# Designing a nanobody against a DUF465 domain-containing protein

Target, a DUF465 domain-containing protein from Roseobacteraceae: MNSRLTTRATSLDARANALASRKQRLDAEIDAEMIRPAPCHLQLGKLKRSKLRLKDEIAEIEGVLSTVQRARLERRAS

Starting nanobody, numbered sequentially along the chain: QVQLQESGGGLVQAGGSLRLSCAASGSTSKIRDMGWYRQAPGKQREFVAISQDGKTIYAGSVKGRFTISRDNAKNTVYLQMNSLEPEDTAVYYCNVEVSLKDYWGQGTQVTVSA

The two are predicted to dock like this:
């Protein structure tokens, strides 16, 4: 039980880090487009939609991590 | 740590207007962007309007009808929604990104009746 929770938390942490790296690259693309003399509205919209998907995936993983870590602490405290 | 307070939702008839507000408090000195997102039943959450670096970005479906504005002194973002249509019915969420962390409001329901 505790070993499975530790393994799942480690896997979720690795996935969240990968998604955060992808989000950072999207932010760099957004920033580069924003500083152009005539930013492309369609490209910015596309990049912002992609960023939203990453934000949602990261938030979901962080919520699951919080639940898993709370379960580990409750077992330890009992 | 950032707290968000949303207001302004409700029920309105098609063609009507609503104004949403979202005030951010707490550790707000490094806000990257502030914006509005929405989710209709059975659909994915979509961006509506984002304010970043003094510029605004709108989803195509709301451009020309919705206006985002921001009061930096109050750390508050507004969404003026005009010419509302039933397709605009959704839960609207305020989002604030500070550094690499996202903060979301609890959502406010906007219902547009035919």

Every structure and outcome here comes from computation, and no affinity has been measured.

## 1. D33V and D102T

Swapping in D33V and D102T is expected to hurt. Binder D33 in CDR1 forms salt bridges with target K48 and K51, while D102 in CDR3 packs against and pairs with target K55. Neither replacement is charged, and no reliable pose emerges. Losing acids opposite this lysine cluster is a plausible cause, though the two effects cannot be separated.

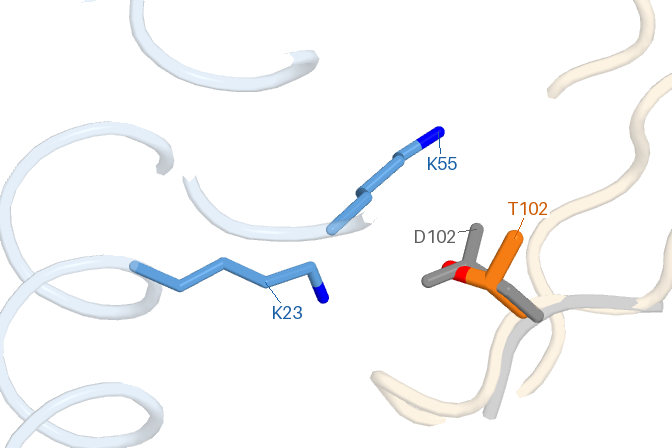
D102T near target K23 and K55, overlaid on the earlier pose, with the old side chain gray, the new one orange and target residues blue. Dashes in these pictures mark polar contacts in a single prediction; the text counts only contacts that most of the models share.

## 2. D53L

D53L is computed to be unfavorable. Binder D53 in CDR2 sits near the like-charged target D31. Leucine would remove that repulsion, yet the design has no dependable placement on the target. The contacts do not explain why.

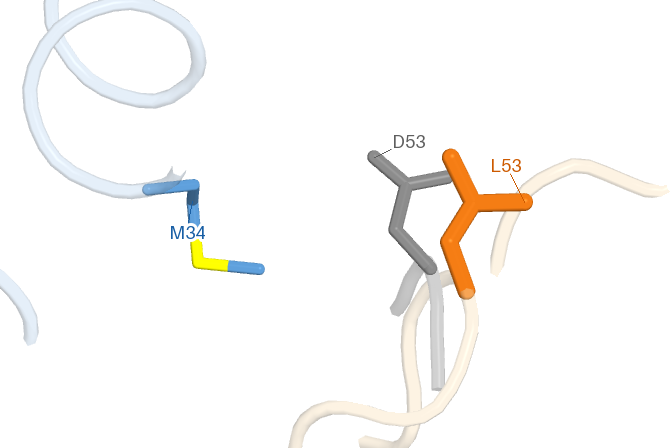
D53L near target M34, overlaid on the earlier pose.

## 3. R32N and I50W

The design with R32N and I50W is expected to be a weaker binder. Binder R32 in CDR1 bridges target D27 and D31, and also packs on D27 and hydrogen bonds to its backbone. Binder I50 in CDR2 rests against target K48. The pose becomes uncertain, perhaps because asparagine lacks arginine's charge and reach, or because tryptophan crowds the site.

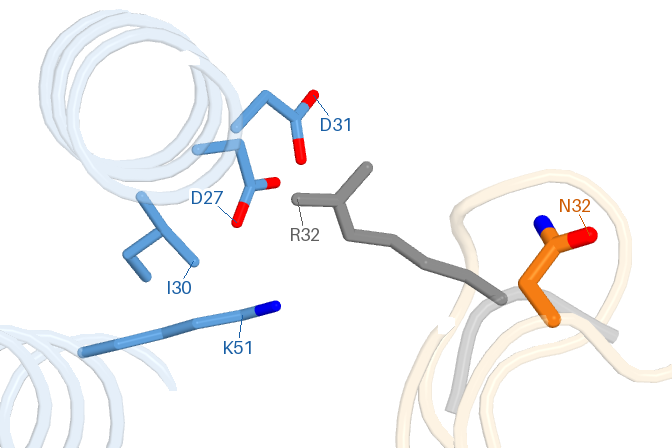
R32N with target D27, I30, D31 and K51, overlaid on the earlier pose.

## 4. L100T

L100T is predicted to be helpful and enters the working design. The CDR3 leucine only grazes target K23 and Q24, whereas threonine makes a backbone hydrogen bond to K23. Binder Y58 also gains a backbone hydrogen bond to target H41. A smaller, polar residue may let the loop settle closer to this polar patch.

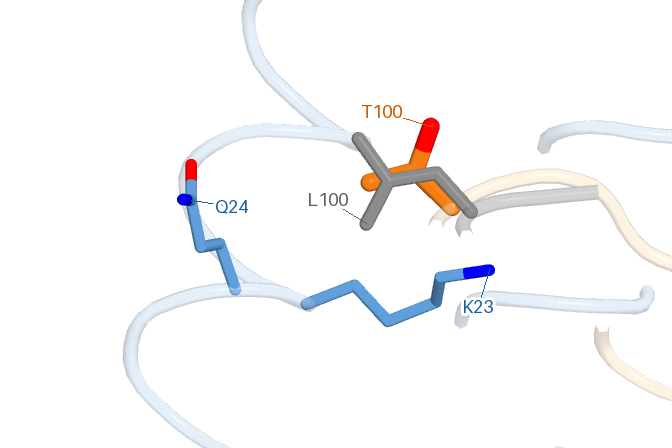
L100T beside target K23 and Q24.

## 5. R32S and Y58N

Together, R32S and Y58N are expected to hurt badly, and the complex cannot be modelled with confidence. Serine cannot reproduce binder R32's salt bridges to target D27 and D31. Binder Y58 in CDR2 bonds to target H41 through its backbone, so the arginine is the more obvious loss, but neither swap is tested alone.

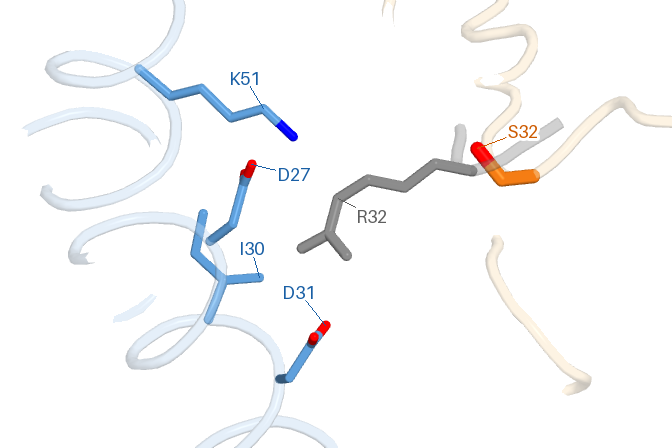
R32S with target D27, I30, D31 and K51.

## 6. K55W and Y58L

K55W with Y58L is computed to be unfavorable. In CDR2, binder K55 lies against target M34, but tryptophan packs on target G45 and K48 instead. Binder L58 holds no lasting contact.

The pose shifts, breaking the salt bridges from binder D33 to target K48 and from binder R45 to target D56. Binder Y37 moves from target L52 to A59. The new packing apparently fails to repay these losses.

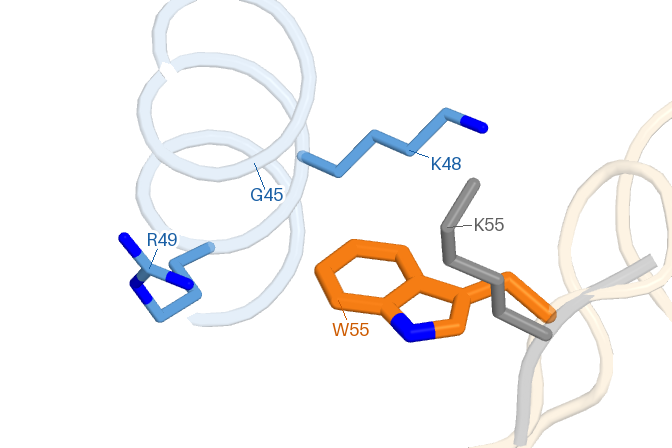
K55W near target G45, K48 and R49, with the old binder overlaid on the new pose.

## 7. E97D and S99G

The CDR3 swaps E97D and S99G are expected to help, and both join the working design. Binder D97 keeps glutamate's salt bridges to target K23, K51 and K55, along with its closeness to the like-charged D27. Serine at binder 99 has no consistent contact, while glycine makes a backbone hydrogen bond to target K23.

The gain comes despite losing the bond from binder Y58 to target H41 and the salt bridge from binder D102 to target K55. Glycine's flexibility may help the loop fit, though the shorter acid could also contribute.

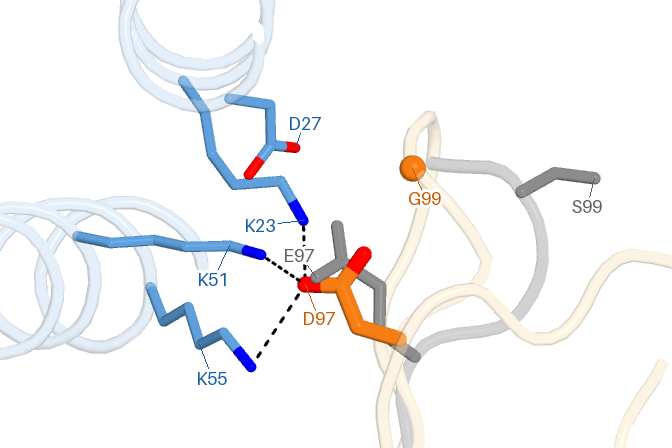
E97D and S99G with target K23, D27, K51 and K55.

## 8. K55R

K55R is predicted to be harmless but no improvement, so the working design keeps lysine. Arginine at binder 55 preserves the packing on target M34, hydrogen bonds to its backbone and reaches target P39. The position seems to accept either long, basic side chain, with no evident reward for the extra contacts.

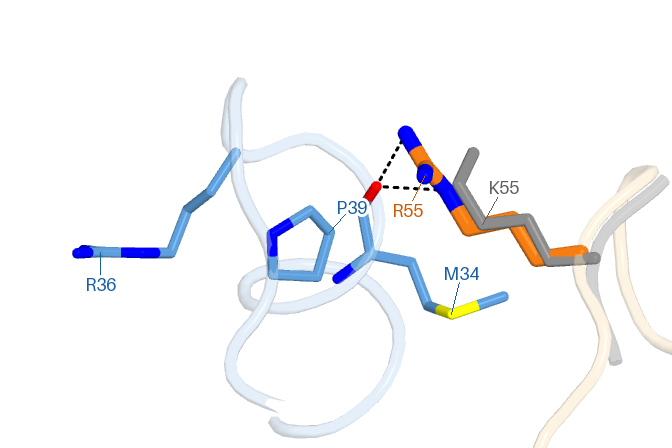
K55R beside target M34, R36 and P39.

## 9. D97E and G99I

With D97E and G99I, the design is expected to be a much weaker binder. Binder E97 makes the same salt bridges as aspartate, but I99 loses glycine's backbone bond to target K23. Regained bonds from binder K55 to target M34 and from binder D102 to target K55 do not rescue it. A branched side chain at 99 may restrict the loop, although the swap at 97 could share responsibility.

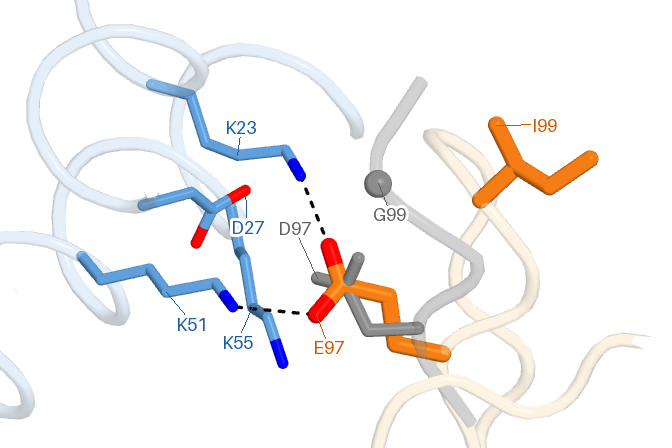
D97E and G99I with target K23, D27, K51 and K55.

## 10. G99F

G99F alone is predicted to be very harmful. The backbone hydrogen bond to target K23 disappears, and the ring only brushes target K23 and D27. This isolates binder position 99 and suggests that close backbone approach matters more here than hydrophobic surface.

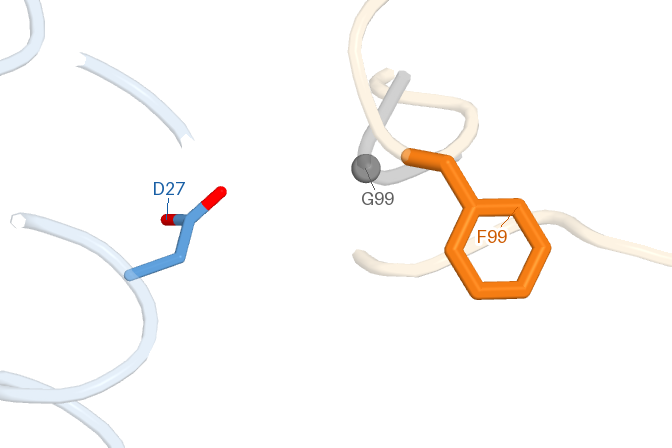
G99F beside target D27.

## 11. D97E and D102F

Combining D97E and D102F is computed to be strongly unfavorable, leaving no trustworthy pose. In the working design, binder D102 pairs with target K23 and packs on target K55. Phenylalanine removes that charge, while glutamate preserves the one at binder 97. This makes D102F the likelier cause, without proving it.

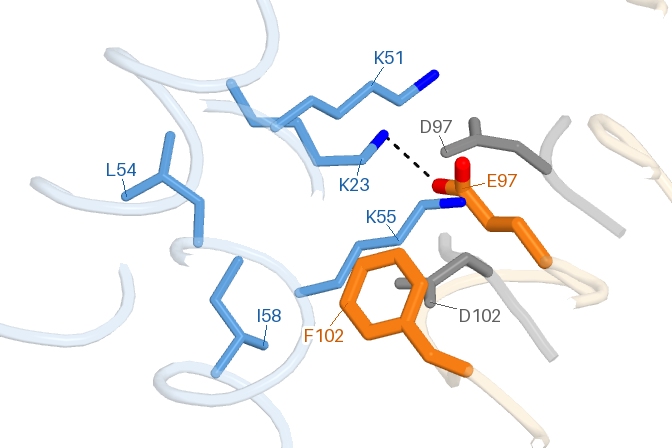
D97E and D102F with target K23, K51, L54, K55 and I58.

## 12. D97I

D97I is expected to hurt severely. Binder D97 forms salt bridges with target K23, K51 and K55, and with isoleucine the model finds no convincing pose. A hydrocarbon side chain probably leaves these lysines without a polar partner.

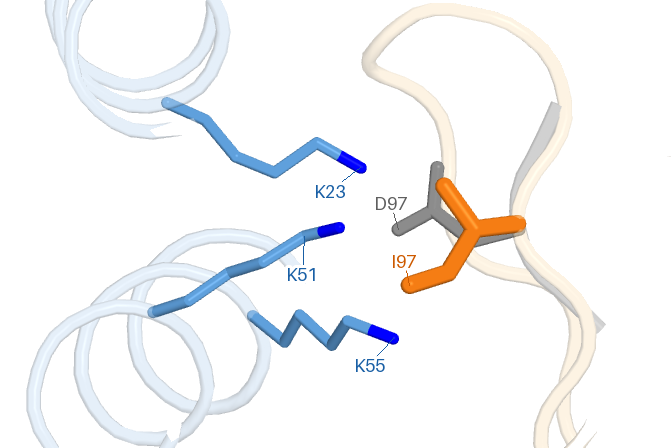
D97I among target K23, K51 and K55, overlaid on the earlier pose.

## 13. R32M and D53E

R32M plus D53E is predicted to be very harmful, and the binder's placement becomes unreliable. Methionine keeps much of binder R32's length but cannot form salt bridges with target D27 and D31. Glutamate at binder 53 retains a negative charge near target D31 and may bring it closer. Either swap could spoil the fit to this acidic patch.

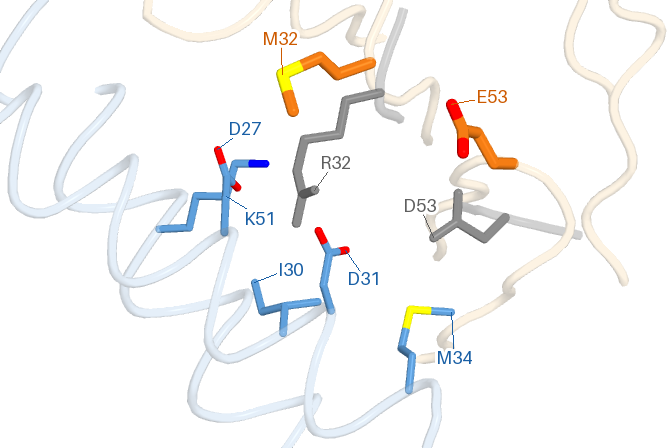
R32M and D53E with target D27, I30, D31, M34 and K51.

## 14. D33E and D97Q

The design carrying D33E and D97Q is expected to be a stronger binder and becomes the working design. The longer binder E33 keeps the salt bridges to target K48 and K51 and adds target K55, although it also approaches the acidic D27. Binder Q97 gives up its predecessor's salt bridges but hydrogen bonds to target D27 and K51, replacing a repulsion from D27 with a bond.

Elsewhere, binder N95 packs on target K55, and binder T100 gains a backbone bond to target K23 and packing on Q24. The swaps may be complementary, with E33 supplying charge while Q97 links an acid and a base.

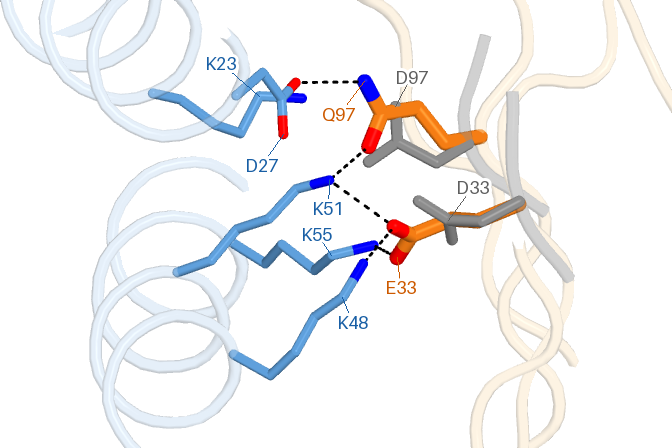
D33E and D97Q with target K23, D27, K48, K51 and K55.

## 15. R32T and Q52V

R32T and Q52V are computed to be highly unfavorable as a pair, and no clear pose remains. Binder Q52 in CDR2 hydrogen bonds to target D31 and K48 and packs on M34. Valine cannot make those side-chain bonds, and threonine cannot replace binder R32's salt bridges. Target D31 would lose both partners, which may explain the large drop.

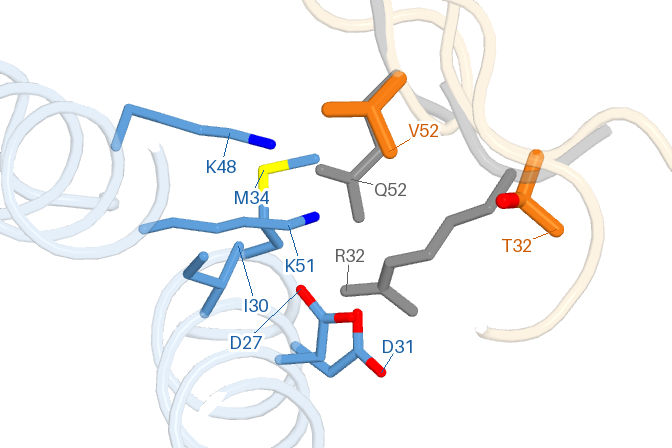
R32T and Q52V with target D27, I30, D31, M34, K48 and K51, overlaid on the earlier pose.

## 16. I57L and Q97S

I57L with Q97S is expected to hurt considerably. In CDR2, binder L57 keeps isoleucine's packing on target L44 and K48 and adds H41. Binder S97, however, loses glutamine's hydrogen bonds to target D27 and K51 and only skims target K51 and K55. The contacts point to serine being too short, though an effect of leucine is not excluded.

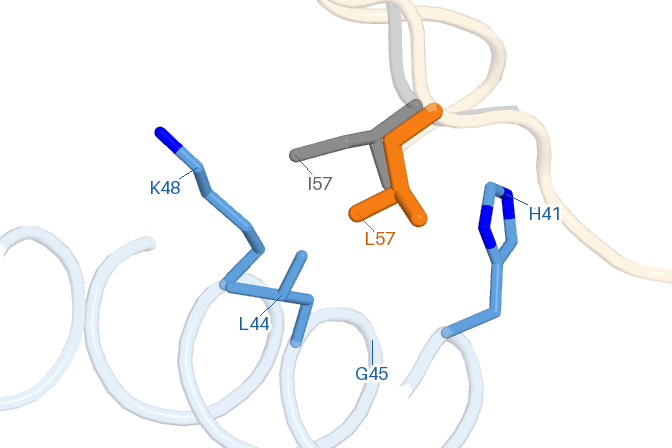
I57L beside target H41, L44, G45 and K48.

## 17. Y58F and D102I

The swaps Y58F and D102I are predicted to be very harmful, and the modelled pose is unreliable. Binder Y58 has only slight contact with target H41, whereas binder D102 forms salt bridges with target K23 and K55. Losing the acid is the more plausible cause, though the swaps are not separated.

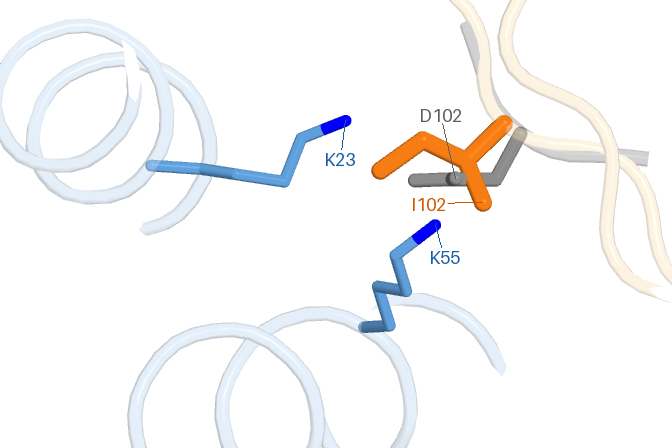
D102I near target K23 and K55, overlaid on the earlier pose.

## The best design and what the target favors

Design 14 is the best overall, differing from the start by D33E, E97Q, S99G and L100T. It is expected to be a much stronger binder than the starting nanobody, and its predicted interface carries moderate confidence.

Final sequence: QVQLQESGGGLVQAGGSLRLSCAASGSTSKIREMGWYRQAPGKQREFVAISQDGKTIYAGSVKGRFTISRDNAKNTVYLQMNSLEPEDTAVYYCNVQVGTKDYWGQGTQVTVSA

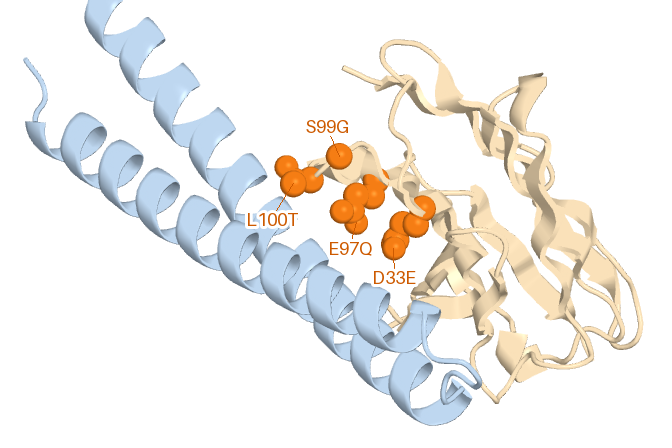
The final complex, with the target pale blue, the binder pale orange and side chains that differ from the start shown as orange spheres.

The predictions favor a binder that matches the charges along the target's helical surface. Acids at binder 33 and 102 serve target K23, K48, K51 and K55. Binder R32 serves target D27 and D31, with Q52 linking D31 to K48. Every design that drops R32 or D102 fares worse, though always alongside a second swap.

In CDR3, the predictions favor a polar side chain with enough reach at 97, best as glutamine paired with E33. Glycine at 99 and threonine at 100 appear to let the backbone approach target K23.

Other contacts surround this polar core. Binder Y37 and W104 pack on target L52, F47 on target G45, K48 and R49, and I50 and I57 on target K48. Binder R45 and K101 pair with target D56 and E62, respectively. Lysine or arginine at binder 55 suits target M34.

The clearest things to avoid, according to the single-swap predictions, are bulk at binder 99 and hydrophobic replacements at 53 or 97.